Scientist: What is the target, and which part of it does the binder face?

Colleague: It is the protein component of bacterial ribonuclease P, the enzyme that trims the leader from precursor tRNAs. The site combines a helical stretch, Val17 to Ala26, with neighbouring strands that include Ser29, Lys36, Ser55, Met97 and Val99. Loop residues Lys58 and Lys59 lie at its edge, so greasy surface sits beside positive charge.

Target sequence: MIQIRHTFPPEERLKGVREISGLFTAGQSFLVYPVKVVWMLTDSHQTVPVRAAFSVSKKNFKKAVHRNLLKRRMKEAYRLQKHQLVMAAGEKKMICMFVYIAKEELPYPVIEKSLITATSRLGRNLKQATLK

Scientist: The binder is a nanobody, numbered straight along its chain, not by an antibody scheme.

Starting sequence: QVQLVESGGGSAQPGGSLRLSCAVSGSNFDDLPMGWFRQAPGKQRELVARIIEVVDMINYADSVKGRFTISRDNGWNTVYLQSNSLKPEDSAVYYCNVRVSFFSSGKFYNYWGQGTQVTVSS

Predicted complex (target, then binder):
């Protein structure tokens, strides 16, 4: 048995300005406190089923060190859960963003539980989207 | 529960400037797209500028790049559009916009102000 590393390589990172703008203006969203998820299907030529980005509200966290800590916590939790999204996507392509919206710095176990639930819900949303 | 109040429209000479303001009330909006659209008579409403502060993104229509600047105040409750080097083709009703997503279904609504007229003489 080969242990697969839970990585987050550059091709899985959502970076494009136009794609992120489209995500927030035409995408769908849901909340699994403390994380808001925004997502949509895409017809891009991405080589991976899912590209993801992570953000933290500047209004709630003015210092970059705190925002970066929260982003790292979300990324770590995502890396451990993303396999579920890849399996649910099949031939579909998705972009998504995880936005931390709580006003306080919450511990990793709380953030991890949110990401577990959020990725599970994203997987179900992906399956539902194919019915159209 | 979201309310948007626009101000700062009016008349200008070509090459002039106007500063549009949009006061937004309600809950926290720093993770929501906010911006300005405009509609000239007989034309569809078009995006002018949008800011999504939580991801540090600003988008401009090609027709206004370099002339218009969107910004927010320190309180994040007011959005501005500084409109410089105005042209007659910039004449339109300008609308402030915020997009709000709902948790349970992925549905969203766009909230619009009532509009403020910008008229640039030819």
């Amino acid at each position: 048995m080969i242990q697969i590393r839970h990585t987050f390589p550059p091709e899985e990172r959502l970076k494009g300005v136009r794609e992120i703008s489209g995500l927030f203006t035409a995408g769908q969203s849901f909340l699994v406190y403390p994380v808001k998820v925004v997502w949509m299907l895409t017809d891009s030529h991405q080589t991976v089923p899912v590209r993801a980005a992570f953000s933290v509200s500047k209004k709630n966290f003015k210092k970059a060190v705190h925002r970066n800590l929260l982003k790292r916590r979300m990324k770590e939790a995502y890396r451990l859960q993303k396999h579920q999204l890849v399996m649910a996507a099949g031939e579909k392509k998705m972009i998504c963003m995880f936005v931390y919206i709580a006003k306080e710095e919450l511990p990793y176990p709380v953030i991890e539980k949110s990401l577990i639930t959020a990725t599970s819900r994203l997987g179900r949303n992906l399956k539902q989207a194919t019915l159209k | 529960q979201v309310q948007l109040v626009e101000s700062g429209g009016g008349s200008a000479q070509p090459g002039g400037s106007l500063r549009l303001s949009c006061a937004v009330s309600g809950s926290n909006f720093d993770d929501l797209p906010m911006g300005w659209f405009r509609q000239a008579p007989g034309k569809q409403r078009e995006l002018v500028a949008r800011i999504i502060e939580v991801v540090d993104m600003i988008n401009y229509a090609d027709s206004v790049k370099g002339r218009f600047t969107i910004s927010r105040d320190n309180g994040w409750n007011t959005v501005y559009l500084q409109s410089n080097s105005l042209k007659p083709e910039d004449s339109a009703v300008y609308y402030c916009n915020v997009r709000v997503s709902f948790f349970s279904s992925g549905k969203f609504y766009n909230y619009w102000g009532q509009g403020t007229q910008v008229t640039v003489s030819s």

Colleague: Everything here, structures and outcomes alike, is computed; no laboratory measurement stands behind any of it.

Scientist: The first candidate carries S101L, in CDR3. What does Ser101 touch, and does leucine help?

Colleague: The starting sequence has no reliable modelled pose, so no contacts can be assigned to Ser101. The candidate underperforms in silico, and the parent sequence stays. Leu101 has no dependable placement either, so the contacts cannot explain the result.

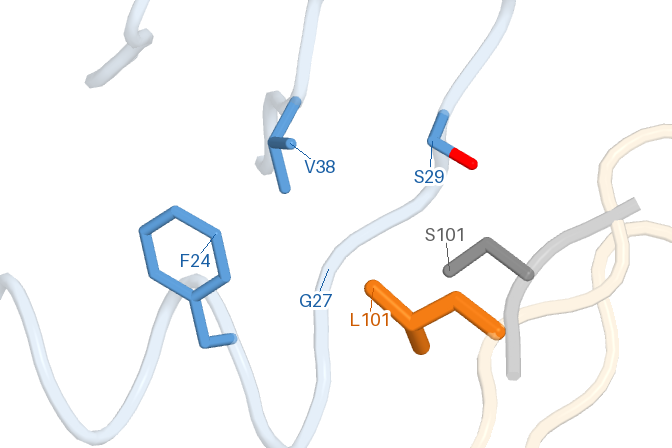
Close-up of S101L near target Phe24, Gly27, Ser29 and Val38, with the old side chain gray, the new one orange and the target blue. In every panel, a dashed line is a polar contact in that particular model; the text counts only contacts that most of the models share.

Scientist: Next comes R99V + G106E + F108P, all in CDR3. What happens when these three change together?

Colleague: The old residues have no trustworthy contacts. This candidate is superior by the score and becomes the parent sequence. A confident pose now appears: Val99 rests on target Thr25, Pro108 covers target Thr25 and Ala26, and Glu106 only grazes target Gln28. Small nonpolar side chains plausibly suit this patch, but the three mutations cannot be credited separately.

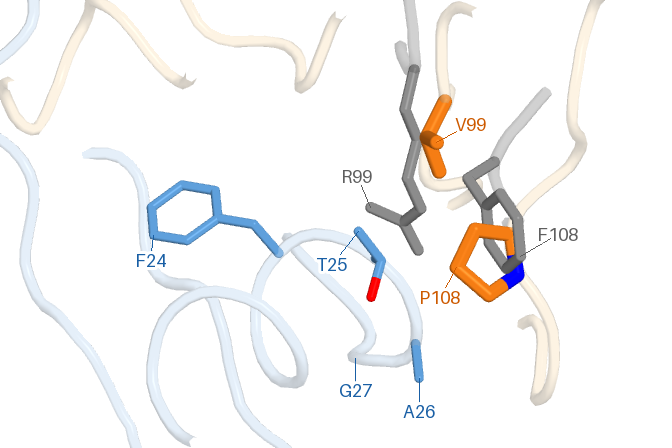
Close-up of R99V and F108P beside target Phe24, Thr25, Ala26 and Gly27.

Scientist: Then V54L + M57L, in CDR2. What are the old residues doing?

Colleague: Val54 touches target Phe24 and Ser57, and its backbone hydrogen-bonds to target Ser55. Met57 lies against target Val17, Ile20 and Ser21. The pair is predicted to be beneficial, and both leucines are carried forward. Leu54 moves to target Val99, where the binder's Val55 joins it, while Leu57 keeps all of Met57's contacts. Asp30 and Pro33 each lose a packing contact, so the gain probably comes from better greasy packing in CDR2, shared between the two mutations.

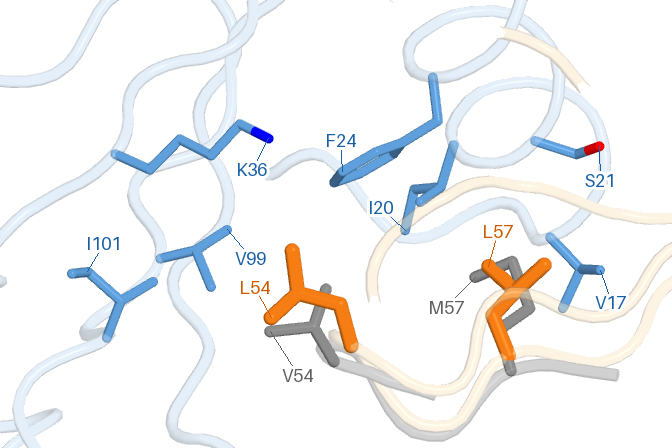
Close-up of V54L and M57L with target Val17, Ile20, Ser21, Phe24, Lys36, Val99 and Ile101.

Scientist: P108D puts an acid where Pro108 covers target Thr25, Ala26 and Gly27. Does the parent sequence change?

Colleague: No, the modelled interaction gets weaker. Asp108 hydrogen-bonds to target Ser29, and the binder's Arg50 gains a hydrogen bond to target Thr25, but Pro108's packing disappears and Val99 lets go of Thr25. A likely reason is that a negative charge is a poor substitute for nonpolar contact here.

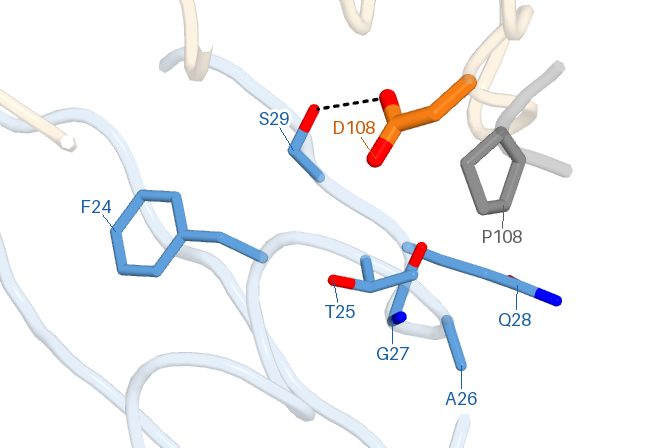
Close-up of P108D with target Phe24, Thr25, Ala26, Gly27, Gln28 and Ser29.

Scientist: D30E, in CDR1, keeps the charge and lengthens the side chain. Asp30 forms a salt bridge with target Lys59. Does length matter?

Colleague: It is predicted to be neutral, so Asp30 stays. Glu30 keeps the salt bridge and also packs along Lys59, while the binder's Asp31 gains its own salt bridge to that lysine. The retained charge probably accounts for the similar result.

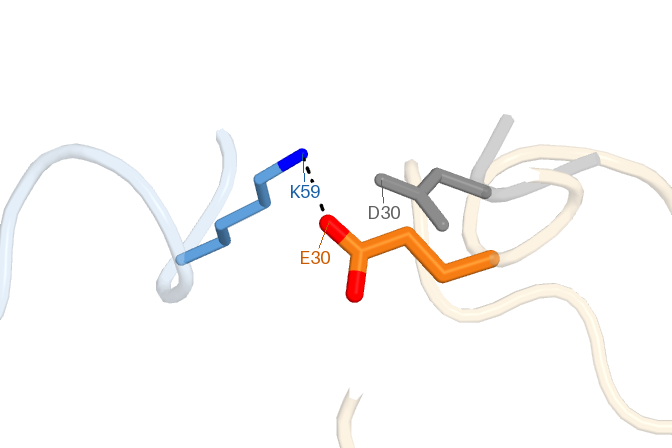
Close-up of D30E facing target Lys59.

Scientist: P33K + L54Y + D56N spans CDR1 and CDR2. Pro33 touches target Phe24, Leu54 touches target Val99, and Asp56 lies against target Lys58. How does the candidate fare?

Colleague: It is strongly deleterious by prediction, and the parent sequence is kept. The confident pose is lost, so none of the new residues has contacts to interpret. Placing a charged lysine near Phe24 may hurt, but nothing separates its effect from the other two.

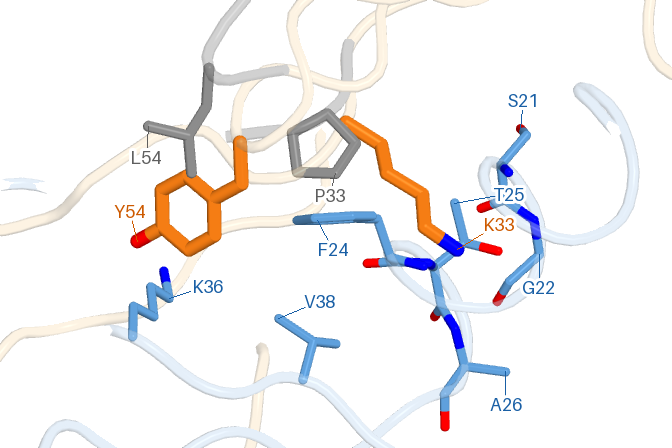
Close-up of P33K and L54Y, laid onto the earlier design's pose, with target Ser21, Gly22, Phe24, Thr25, Ala26, Lys36 and Val38.

Scientist: What about L54V + L57F + P108W? Leu54 sits on target Val99, Leu57 on target Val17, Ile20 and Ser21, and Pro108 on target Thr25, Ala26 and Gly27.

Colleague: By the score it is far inferior, and all three mutations are dropped. Again no reliable pose remains. Bulky aromatics may not fit where Leu57 and Pro108 sit, though the combination hides which change matters most.

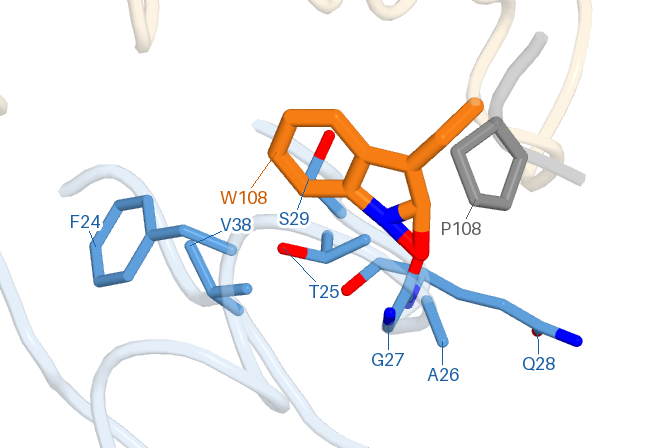
Close-up of P108W with target Phe24, Thr25, Ala26, Gly27, Gln28, Ser29 and Val38.

Scientist: D30W + P108N removes the salt bridge from Asp30 to target Lys59, and Pro108's contacts with target Thr25, Ala26 and Gly27. Is that costly?

Colleague: Apparently not: the candidate scores about level with the parent sequence, which remains in place. Trp30 packs on Lys59, and Asn108 hydrogen-bonds to the backbone of target Phe24, Thr25 and Gly27. The binder's Phe103 also reaches target Ser29. These new contacts may offset the lost ones, but the two effects cannot be separated.

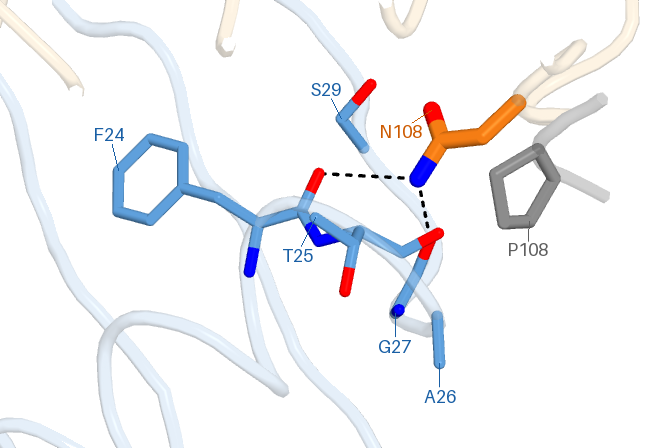
Close-up of P108N with target Phe24, Thr25, Ala26, Gly27 and Ser29.

Scientist: L57E + N59R brings two charges into CDR2. Leu57 covers target Val17, Ile20 and Ser21, while Asn59 touches target Val17. What follows?

Colleague: A large predicted loss, so neither mutation is kept. Glu57 holds only Ile20, and Arg59 packs on Val17 and Arg18 but brings its positive charge close to Arg18's. Losing greasy contact and adding like-charge repulsion are both plausible causes.

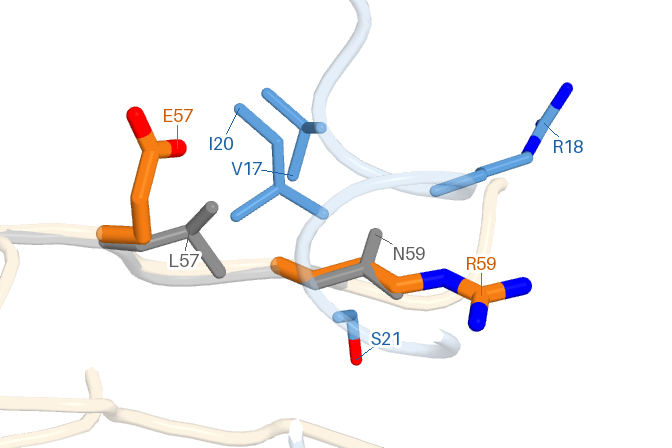
Close-up of L57E and N59R with target Val17, Arg18, Ile20 and Ser21.

Scientist: P33V is a single mutation in CDR1, where Pro33 rests on target Phe24. Does valine do anything different?

Colleague: It outperforms the parent sequence in silico and replaces it. Yet Val33 makes the same listed contact with Phe24, so the contacts don't reveal where the gain comes from. They show only that a compact nonpolar residue is still facing an aromatic one.

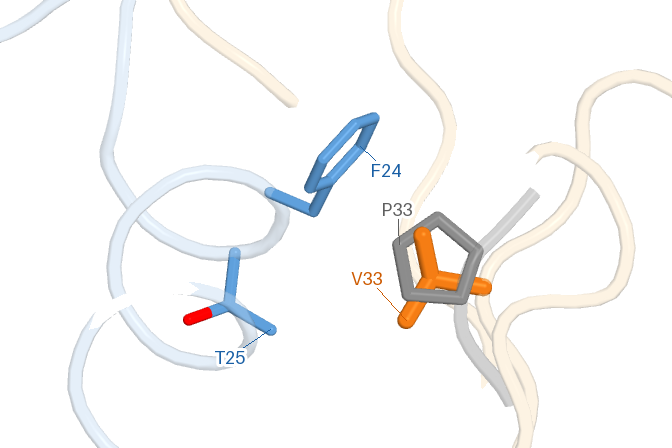
Close-up of P33V with target Phe24 and Thr25.

Scientist: D56L + L57F + I58Y changes three neighbours in CDR2. Asp56 packs on target Lys58 and hydrogen-bonds to its backbone, Leu57 covers target Val17 and Ile20, and Ile58 just reaches Val17. Better or worse?

Colleague: Much worse by prediction; the parent sequence holds. Leu56 still packs on Lys58 but cannot make the side-chain hydrogen bond, and Tyr58 has no lasting contact. Phe57 even adds Ser21, so contact alone does not rescue the candidate. The lost polar interaction is one possible cause among three mutations.

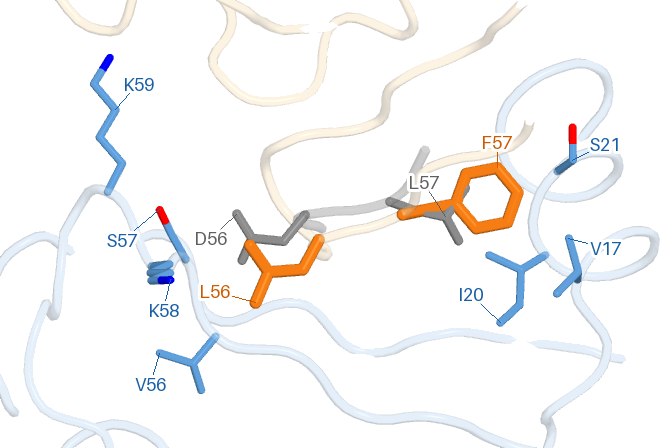
Close-up of D56L and L57F with target Val17, Ile20, Ser21, Val56, Ser57, Lys58 and Lys59.

Scientist: R50S + D56K also falls in CDR2. Arg50 hydrogen-bonds to target Ser21 and packs on target Thr25; Asp56 holds target Lys58 as before. Can the interface absorb both?

Colleague: The model says no: the pair is severely deleterious and is not carried forward. With no confident pose, the replacements have no readable contacts. Lys56 would put positive charge beside Lys58, a plausible problem, but the loss of Arg50 may matter too.

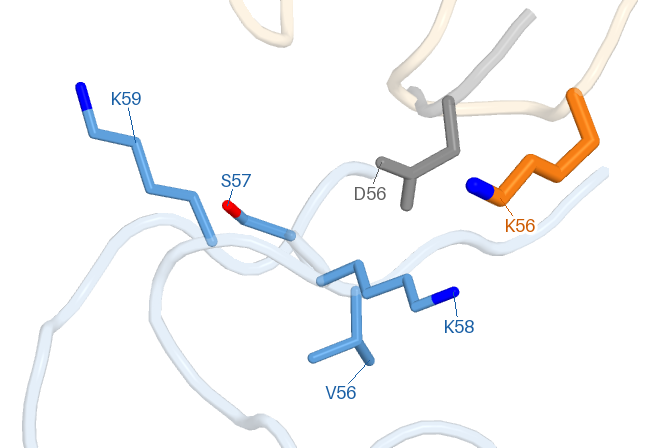
Close-up of D56K with target Val56, Ser57, Lys58 and Lys59.

Scientist: Consider I52N + I58L + E106Q. Ile52 in CDR2 packs on target Ser21 and Phe24, Ile58 brushes Val17, and Glu106 in CDR3 grazes Gly27 and Gln28.

Colleague: The candidate is inferior by the score, and the parent sequence stands. Asn52 barely reaches Phe24, Leu58 finds no steady partner, and Gln106 makes only light contact with Gln28 and Ser29. Val55 also loses target Val99. Replacing greasy Ile52 with a polar residue is a reasonable suspect, not an isolated cause.

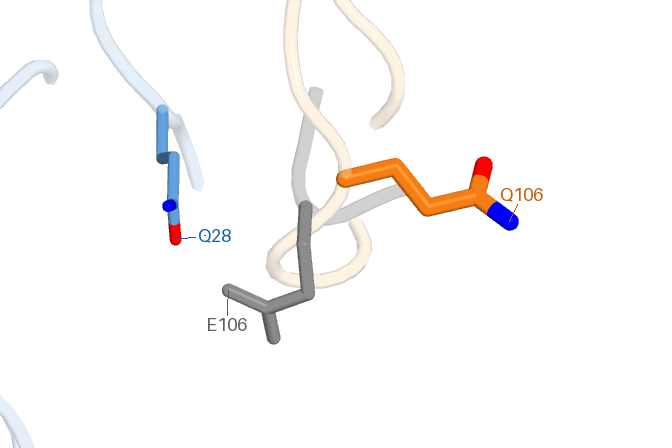
Close-up of E106Q beside target Gln28.

Scientist: S101R returns to CDR3, where Ser101 now lightly touches target Ser29 and Lys36. Does a long, positive side chain fit?

Colleague: The modelled interaction gets stronger, and Arg101 joins the parent sequence. It packs on target Phe24 and hydrogen-bonds to the backbone of Phe24 and Gly27. Elsewhere, Asp30 forms a salt bridge with target Lys36, and Glu106 packs on Ser29 and pairs with it backbone to backbone. Arginine's length and polarity probably let it make contacts that serine cannot.

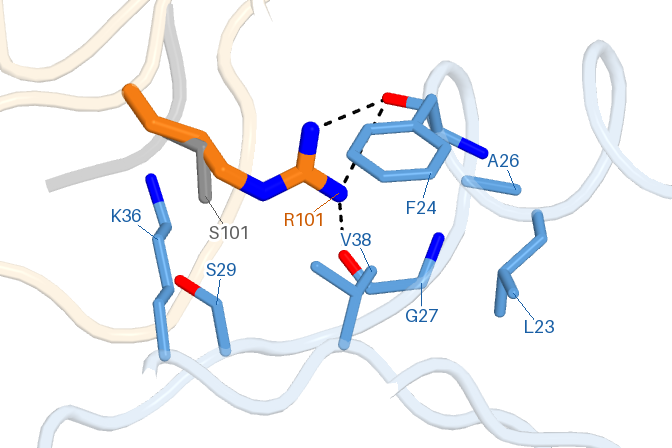
Close-up of S101R with target Leu23, Phe24, Ala26, Gly27, Ser29, Lys36 and Val38.

Scientist: With Asp30 now bridging to target Lys36, D30E can be asked again. Does the new partner change the answer?

Colleague: No, the swap is predicted to be neutral here too, and Asp30 remains. Glu30 keeps the salt bridge and adds packing on Lys36. As before, preserving the negative charge likely preserves the result.

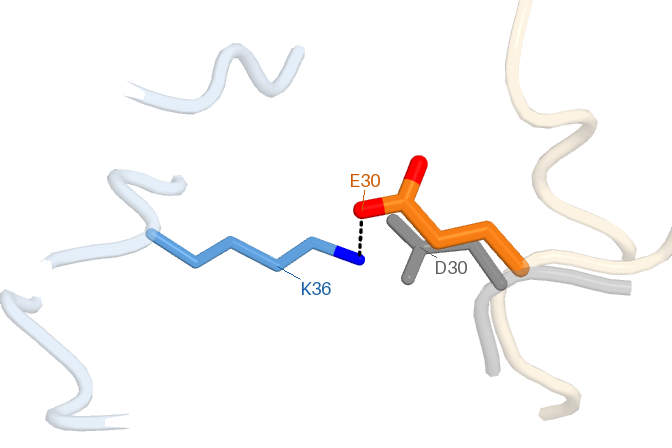
Close-up of D30E facing target Lys36.

Scientist: V55M lengthens a CDR2 side chain that packs on target Phe24, Ser55, Met97 and Val99. Does the extra reach help?

Colleague: It underperforms by a wide margin, so Val55 stays. Met55 loses Val99, Asp56 loses both its contacts with Lys58, and Pro108 lets go of Gly27. New contacts from Val33 to Thr25 and Ile52 to Ile20 don't compensate. The longer, more flexible side chain probably fits this spot poorly.

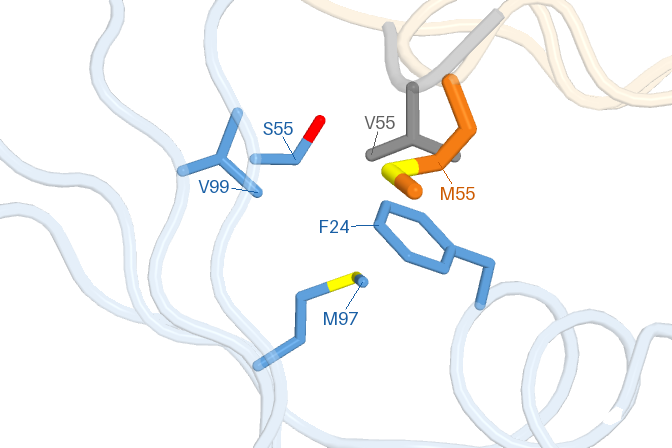
Close-up of V55M with target Phe24, Ser55, Met97 and Val99.

Scientist: Which sequence is best overall?

Colleague: The parent sequence with S101R is, and it is predicted to be far superior to the start, with a confident modelled interface. It combines R99V, G106E, F108P, V54L, M57L, P33V and S101R.

Best sequence: QVQLVESGGGSAQPGGSLRLSCAVSGSNFDDLVMGWFRQAPGKQRELVARIIELVDLINYADSVKGRFTISRDNGWNTVYLQSNSLKPEDSAVYYCNVVVRFFSSEKPYNYWGQGTQVTVSS

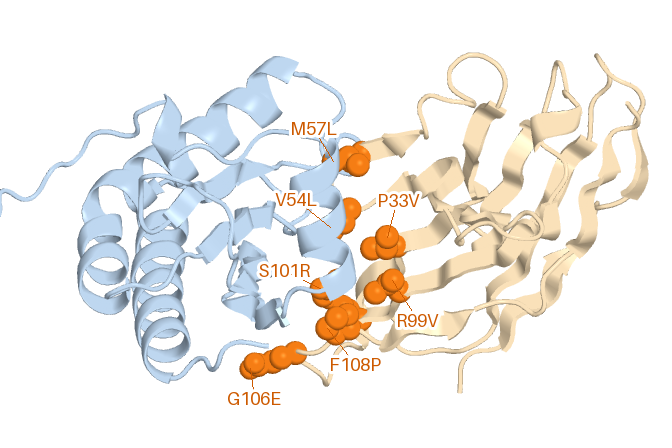
The whole complex, target pale blue and binder pale orange, with side chains that differ from the start shown as orange spheres.

Scientist: So what does this target want from a binder?

Colleague: The predictions favor a compact greasy core: Val33, Ile52 and Val55 around target Phe24, Leu54 by Val99, and Leu57 on Val17 and Ile20. Val55 has the clearest warning, since methionine alone is costly. At 57, glutamate and phenylalanine appear only in losing combinations, so they are suspects.

Around that core, charge and polarity need placing. Position 30 favors an acid near Lys36 or Lys59, with aspartate and glutamate interchangeable; tryptophan is tolerated alongside P108N. Asp56 suits Lys58, and every combination replacing it loses. Arg50 and Arg101 reach polar groups around the helix, while Glu106 pairs with Ser29 and bridges to Arg121.

At 108, proline works, asparagine is tolerated alongside D30W, and aspartate is best avoided; tryptophan is doubtful. Val99 adds a small contact on Thr25. Near Arg18 and Lys58, added positive charge looks risky, though those tests also changed other residues.